Q: The target is a host attachment protein from Acetobacteraceae, with this sequence: MSKGTTWYVVADGGKARILAGDADNLRTLQHFDASGHGDTDEDASAGTSQLKAPKSDPHDQSKSHFAKQVAARLNEAVRTGKVDEIVLAAPAHMLHDIREALDKAASAKLGKSLSKDLTNTPEHDLAAHFA

The starting design is a 94-residue minibinder: SKRAKEVRQSFQSAEDPKDFGNATELFGLYYKDLVRELREEISSPKGSKKAIKALRKEMKELRAVFIKESAAAAKNVAKLEAERAKAKGKNNNN

Backbone model:
């Protein structure tokens, strides 16, 4: 196997994209939106208000939950053999939170991390940031 | 090390104060992780002298990268910000 499958993940605290392909031809496989496009688990808990949550840093609660969603997708993808290397770009706290939520197998596949919000960067410009 | 390479690249790609701040935070988070790992290794009955030495070496490497690259990035970002401010002031006068 001369080259494994590499996934490129760009995220911030509210949205994320997973991309794959060649460096010159990345295509979005999946996107996440924390504001209303979550899994059914988020929808099922719509009646449970985060307004009753402890008075911890609000950044921690909302963004930690989204970071866990992103990490869960990556954990599952590595577990099922879909990806061999993960390249991740996110603001420092989001990147750190995703890393903390990755299991050991997915963490071993995390090759490169860049502390930059590239969620608004067009696909054709992303390769330069990852080179 | 992988952490050191990522911190270097984050500073080298920084174009504004937000990028610089993110790169600085990344260094801080990685360094905290290494300090935590080191403390666990020292405190553990199963702790390894080789692992302690490797962690200390990685911490030293990461600090060296931070010192060099943050200084270069601070100068570059400051230059870019000054050029942006001049361009905006000139356009506002017209």
């Amino acid at each position: 196997m001369s080259k494994g499958t590499t996934w490129y993940v760009v995220a911030d605290g509210g949205k994320a994209r997973i991309l794959a392909g060649d460096a010159d031809n990345l295509r979005t496989l999946q996107h996440f939106d924390a504001s209303g496009h979550g899994d059914t688990d988020e929808d099922a808990s719509a009646g449970t208000s985060q307004l009753k949550a402890p008075k911890s840093d609000p950044h921690d609660q909302s963004k930690s939950h989204f970071a866990k969603q992103v990490a869960a997708r990556l954990n599952e993808a590595v577990r099922t053999g879909k990806v061999d290397e993960i390249v991740l770009a996110a603001p420092a706290h989001m990147l750190h939170d995703i890393r903390e939520a990755l299991d050991k197998a997915a963490s071993a596949k995390l090759g490169k991390s860049l502390s930059k919000d590239l969620t608004n960067t067009p696909e054709h410009d992303l390769a330069a940031h990852f080179a | 090390s992988k952490r050191a390479k990522e911190v270097r690249q984050s500073f080298q790609s920084a174009e504004d104060p937000k990028d610089f701040g993110n790169a600085t935070e990344l260094f801080g988070l990685y360094y905290k992780d290494l300090v935590r790992e080191l403390r666990e290794e020292i405190s553990s009955p199963k702790g390894s002298k080789k692992a302690i030495k490797a962690l200390r070496k990685e911490m030293k490497e990461l600090r060296a990268v931070f010192i060099k690259e943050s200084a270069a990035a601070a100068k570059n970002v400051a230059k870019l910000e000054a050029e942006r401010a001049k361009a905006k002031g000139k356009n506002n006068n017209n």

What does the site on the target look like?

A: Target Pro91 leads into a helical surface bearing Ala92, His93, Leu95, His96, Arg99 and Glu100. The site also includes a strand from Lys112 to Ser115, flanked by Gly111 and Lys116. All structures and binding outcomes here are computed, not measured.

Each mutant is compared with the parent sequence, meaning the best design so far. That is initially the starting design, which cannot be placed reliably on the target, so its contacts are unknown.

Q: What is the verdict on Glu25→Asp, in the binder's second helix?

A: Neutral; predicted binding is about flat. The shorter side chain keeps its charge, and the binder's placement stays uncertain. The mutation is not kept.

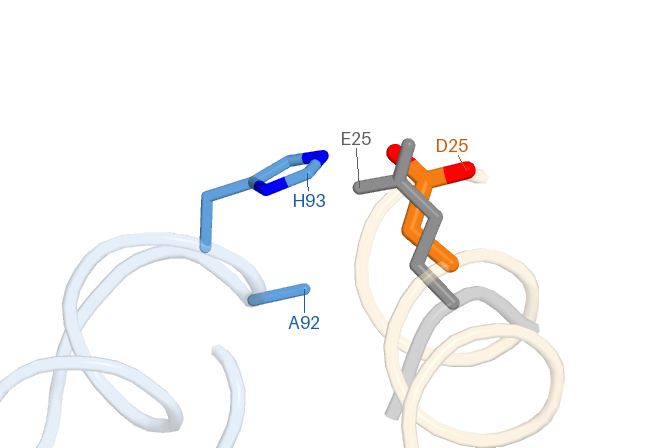
Binder Glu25→Asp near target Ala92 and His93, with the old side chain gray, the new one orange and target residues blue. Dashes in these pictures mark polar contacts in a single prediction; a bond that most other predictions lack is treated as absent in the text.

Q: Does Asp33→Ala, further along that helix, weaken or strengthen the binder's grip?

A: It weakens the predicted grip. Alanine may remove a useful polar group, but there is no dependable structure to confirm that.

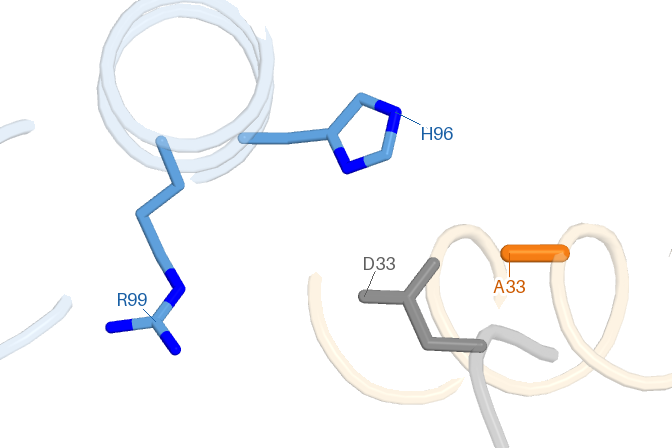
Binder Asp33→Ala with target His96 and Arg99.

Q: Is Leu29→Phe, also in the second helix, tolerated without loss of affinity?

A: No, modelled affinity falls. Both residues are hydrophobic, so the ring's size or shape may be the problem, though its contacts are unresolved.

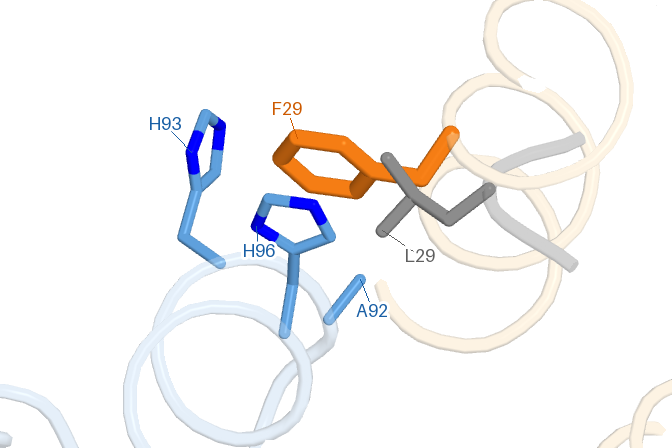
Binder Leu29→Phe with target Ala92, His93 and His96.

Q: Back at binder position 33, how would you judge Asp33→Tyr?

A: Unfavourable; computed binding goes down, again without a reliable placement. Neither a small side chain nor a large aromatic one appears to replace what aspartate offers.

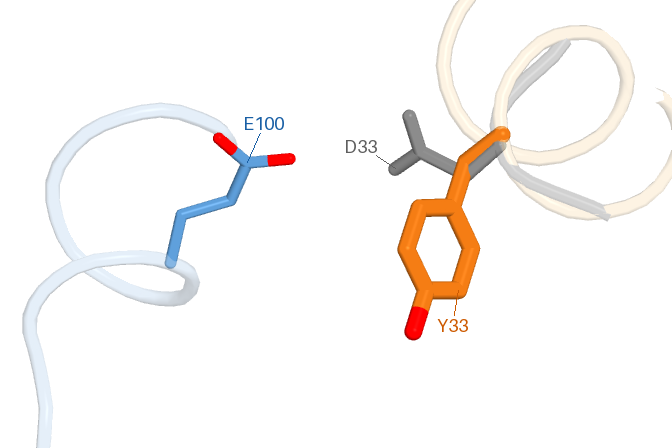
Binder Asp33→Tyr near target Glu100, with the old binder laid onto the new pose.

Q: Does Leu26→Lys, in the same helix, loosen or tighten the hold?

A: It is predicted to loosen it. Putting a charge where a hydrophobic side chain sat could be costly, although no trustworthy contacts support that inference.

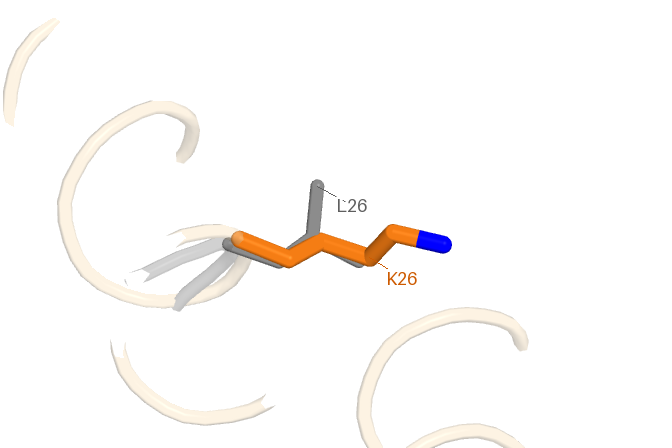
Binder Leu26→Lys, with the old binder overlaid on the new pose and no target residue close enough to draw.

Q: Can the binder take the same substitution a turn later, Leu29→Lys, without losing affinity?

A: No, predicted affinity is lost, and the binding mode remains unclear. Together with the phenylalanine result, this suggests that position 29 prefers an aliphatic side chain of about leucine's size.

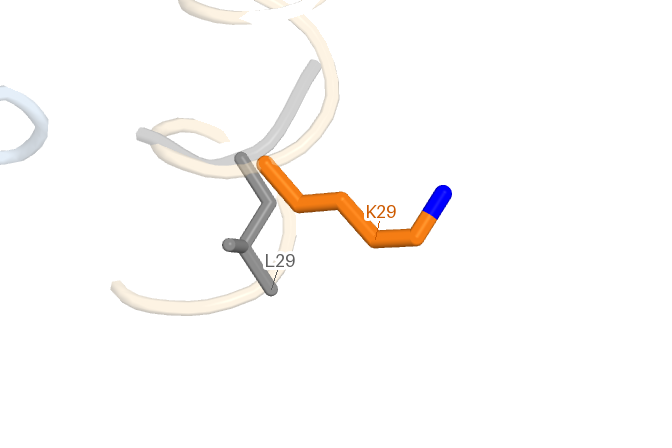
Binder Leu29→Lys, with the old binder overlaid on the new pose and no target residue within drawing range.

Q: What verdict would you give Ser10→Asp, in the binder's first helix?

A: Unfavourable; modelled binding declines. Aspartate adds bulk and charge, and either might be unwelcome, but the placement is too uncertain to say.

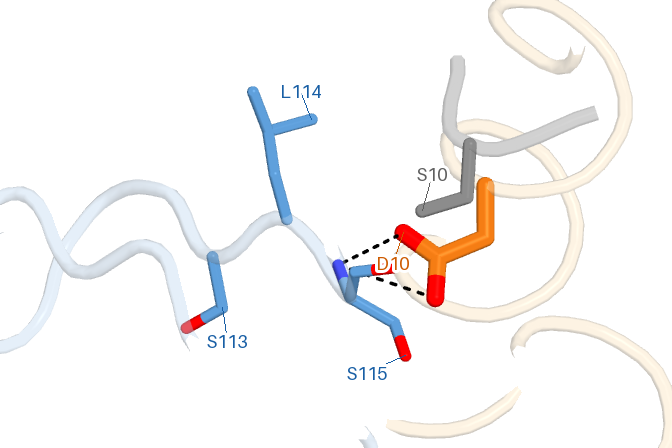
Binder Ser10→Asp with target Ser113, Leu114 and Ser115.

Q: Asp33→Gln keeps that binder position polar. Does it weaken or strengthen the grip?

A: It weakens it in the prediction, with no dependable contacts to inspect. Since alanine, tyrosine and glutamine all fall short, aspartate's charge or compact polar shape probably matters.

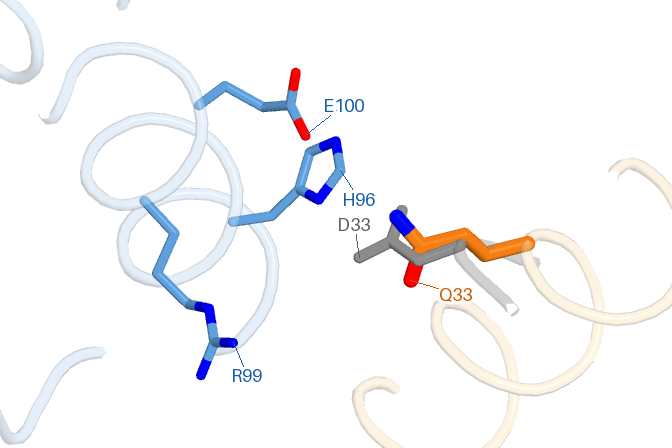
Binder Asp33→Gln with target His96, Arg99 and Glu100.

Q: Is Glu6→Trp, in the binder's first helix, tolerated?

A: Yes, with expected affinity about unchanged. The binder still has no settled position, so contacts cannot explain why such a different side chain matters so little. The starting design remains the parent sequence.

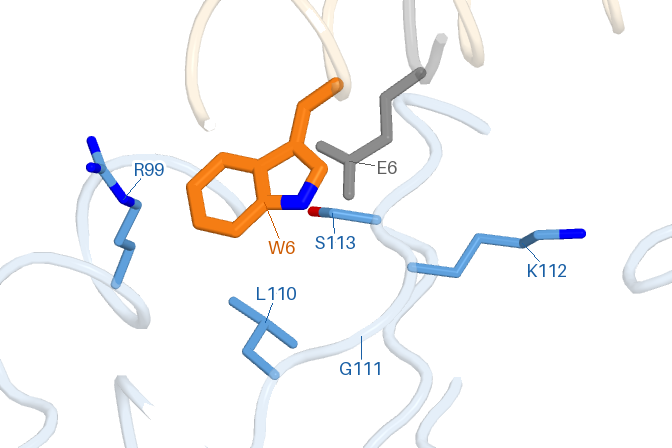
Binder Glu6→Trp with target Arg99 and Leu110 through Ser113.

Q: And what is the verdict on Glu6→Asp?

A: Strongly favourable; predicted binding rises greatly, and this mutant becomes the parent sequence. The binder now has a well-defined placement, with its Asp6 forming a salt bridge to target Arg99. Glutamate carries the same charge, so the likely difference is geometry: a side chain one carbon shorter may present the carboxylate where arginine can use it.

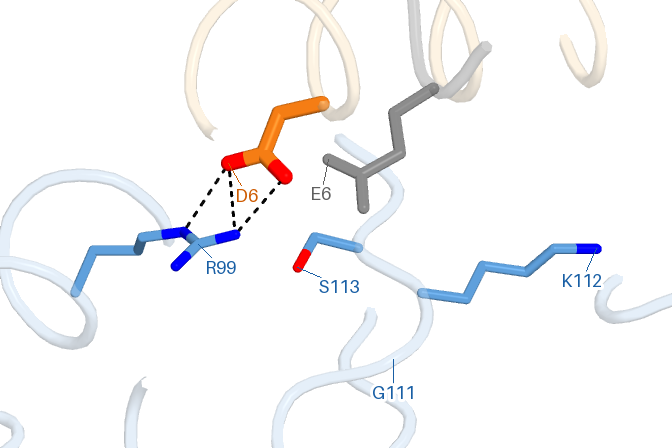
Binder Glu6→Asp with target Arg99, Gly111, Lys112 and Ser113.

Q: Binder Asp19, in the second helix, rests against target Lys116 and forms a salt bridge with it. Does Asp19→Ser weaken or strengthen the grip?

A: It sharply weakens the computed grip. Serine only grazes target Ser115 and Lys116, and binder Glu15 also loses its salt bridge to that lysine. Binder Asp6 gains close contact with target Arg99, but that does not compensate. A short, neutral side chain seems unable to maintain the charge pairing around the lysine.

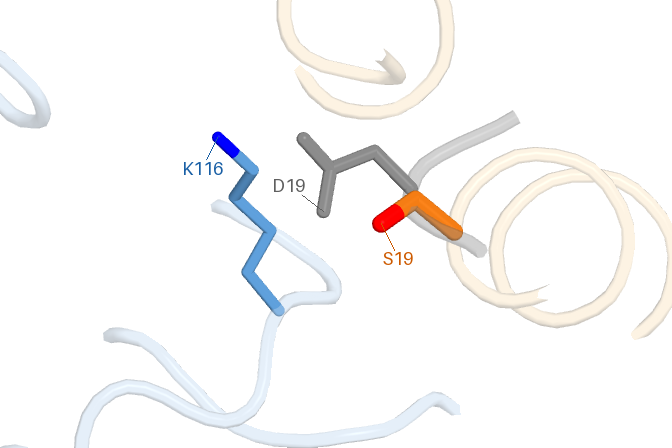
Binder Asp19→Ser with target Lys116.

Q: Binder Asn22, a turn further on, lies against target Pro91 and Ser115. It hydrogen-bonds to the backbone of target Ala92, while its own backbone bonds to Ser115. Is Asn22→Ile tolerated?

A: No, predicted affinity drops steeply, and the binder can no longer be placed reliably. Isoleucine's branched, nonpolar side chain cannot hydrogen-bond, so it probably removes a polar anchor to the target backbone.

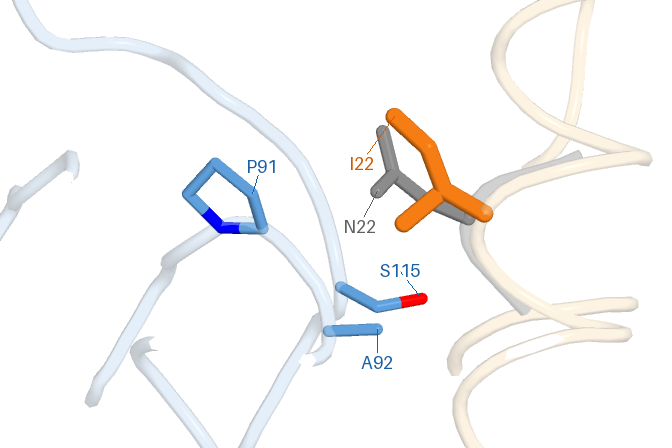
Binder Asn22→Ile with target Pro91, Ala92 and Ser115.

Q: In the parent sequence, binder Leu26 sits against target Ala92 and Ser115. How would you judge Leu26→Ile?

A: Neutral; modelled binding is essentially level, so leucine stays. Isoleucine keeps those neighbours and also reaches target Leu95 and His96, but binder Ser10 and the backbone of binder Ala23 lose hydrogen bonds to target Ser115. The gains and losses may cancel. Given the earlier lysine result, hydrophobic character seems more important here than exact branching.

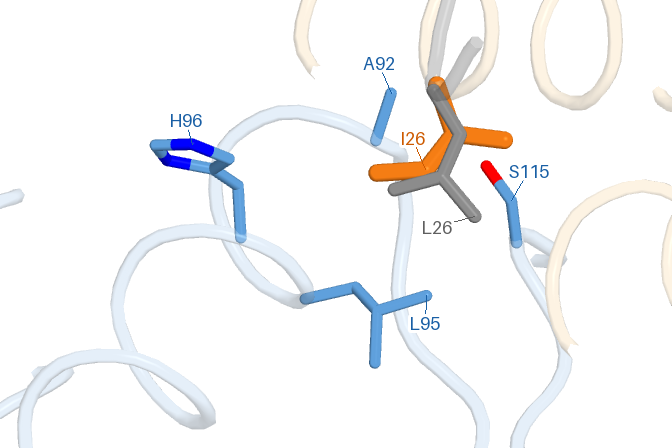
Binder Leu26→Ile with target Ala92, Leu95, His96 and Ser115.

Q: Returning to binder Asn22, with its contacts to target Pro91, Ala92 and Ser115, does Asn22→Glu loosen or tighten the hold?

A: It tightens the predicted hold, and the mutation joins Asp6 in the parent sequence. Glutamate still lies against target Pro91 and Ser115 and hydrogen-bonds to the Ala92 backbone, although its own backbone bond to Ser115 is gone. This fits a need for a polar side chain, but the contacts do not explain why glutamate outdoes asparagine.

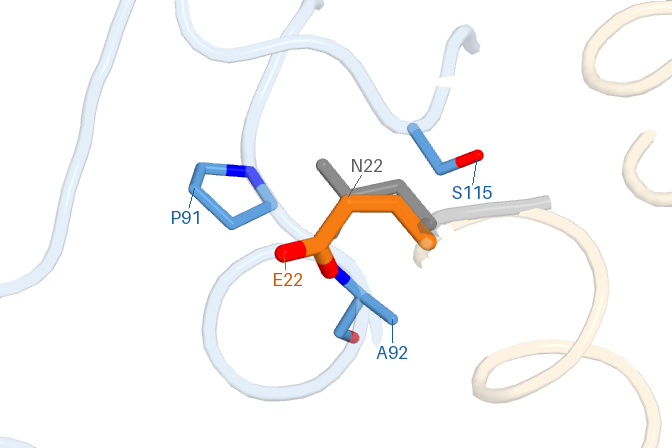
Binder Asn22→Glu with target Pro91, Ala92 and Ser115.

Q: Binder Lys2, in the first helix, puts a positive charge near the equally positive target Arg99. Is Lys2→Ile tolerated without loss of affinity?

A: Yes, computed affinity is about the same, and the parent sequence keeps lysine. Isoleucine removes the like-charge pairing and just brushes the arginine. The repulsion probably costs little, perhaps because a lysine near the chain's end can move aside.

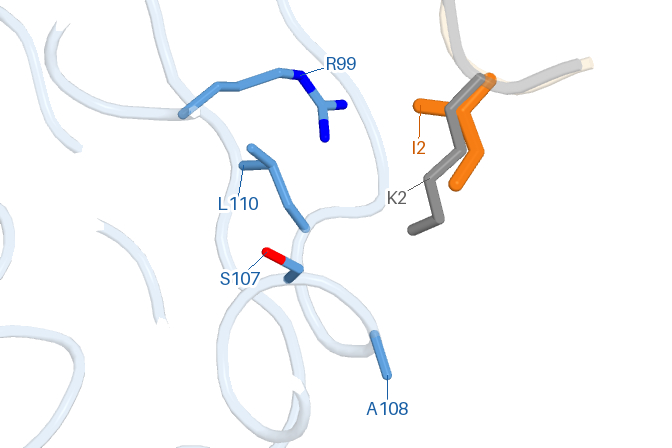
Binder Lys2→Ile with target Arg99, Ser107, Ala108 and Leu110.

Q: Binder Leu29 nestles against target Ala92, His93 and His96. What verdict would you give Leu29→Val?

A: Unfavourable; predicted binding goes down. Valine still meets the histidines but no longer reaches Ala92, and binder Gln9 loses its hydrogen bond to the backbone of target Ser113. Leucine seems to offer a fit that shorter valine, bulkier phenylalanine and charged lysine all miss.

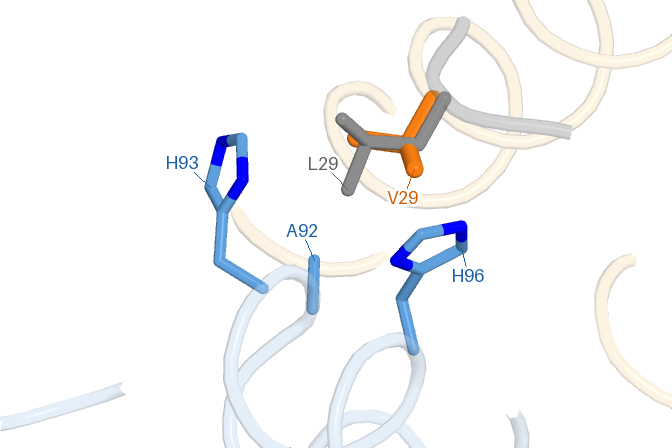
Binder Leu29→Val with target Ala92, His93 and His96.

Q: Which design comes out best overall?

A: The one carrying Glu6→Asp + Asn22→Glu. It is predicted to bind far better than the starting design, and its interface is modelled with confidence.

Its sequence is: SKRAKDVRQSFQSAEDPKDFGEATELFGLYYKDLVRELREEISSPKGSKKAIKALRKEMKELRAVFIKESAAAAKNVAKLEAERAKAKGKNNNN

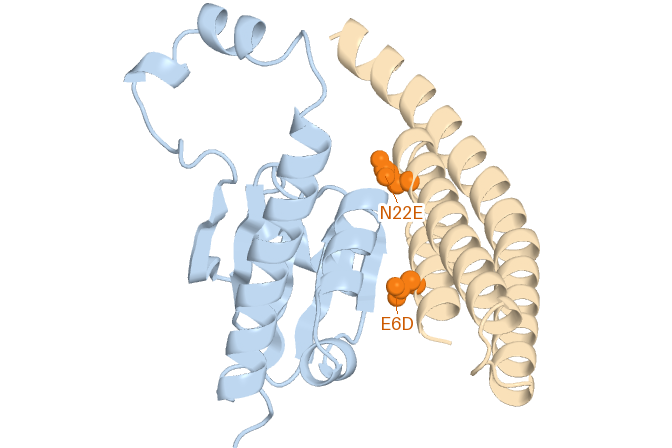
The whole final complex, with the target pale blue, the binder pale orange and the side chains of Glu6→Asp + Asn22→Glu as orange spheres.

Q: What does this target want from a binder?

A: The predictions favour acidic side chains facing its basic ones: binder Asp6 at target Arg99, and binder Glu15 and Asp19 at target Lys116. Reach appears to matter as well as charge, since glutamate at position 6 fares far worse than aspartate.

They also favour hydrogen bonds to the target backbone. Binder Glu22 bonds to target Ala92, while binder Lys5, Gln9 and Ser10 bond to target Gly111, Ser113 and Ser115 respectively, though no mutant tests positions 5 or 9.

Against the target's helical surface, they favour leucine or isoleucine at binder position 26 and leucine at 29. Aspartate is preferred at 33, where it hydrogen-bonds to target His96 despite the like charge of target Glu100 nearby. Binder positions 2 and 25 look more forgiving, on one substitution each.

The changes to avoid most in the binder, by these predictions, are serine at 19 and isoleucine at 22. Also disfavoured are aspartate at 10, lysine at 26, and every replacement tried for Leu29 or Asp33, although most of those comparisons come from designs without a reliable placement.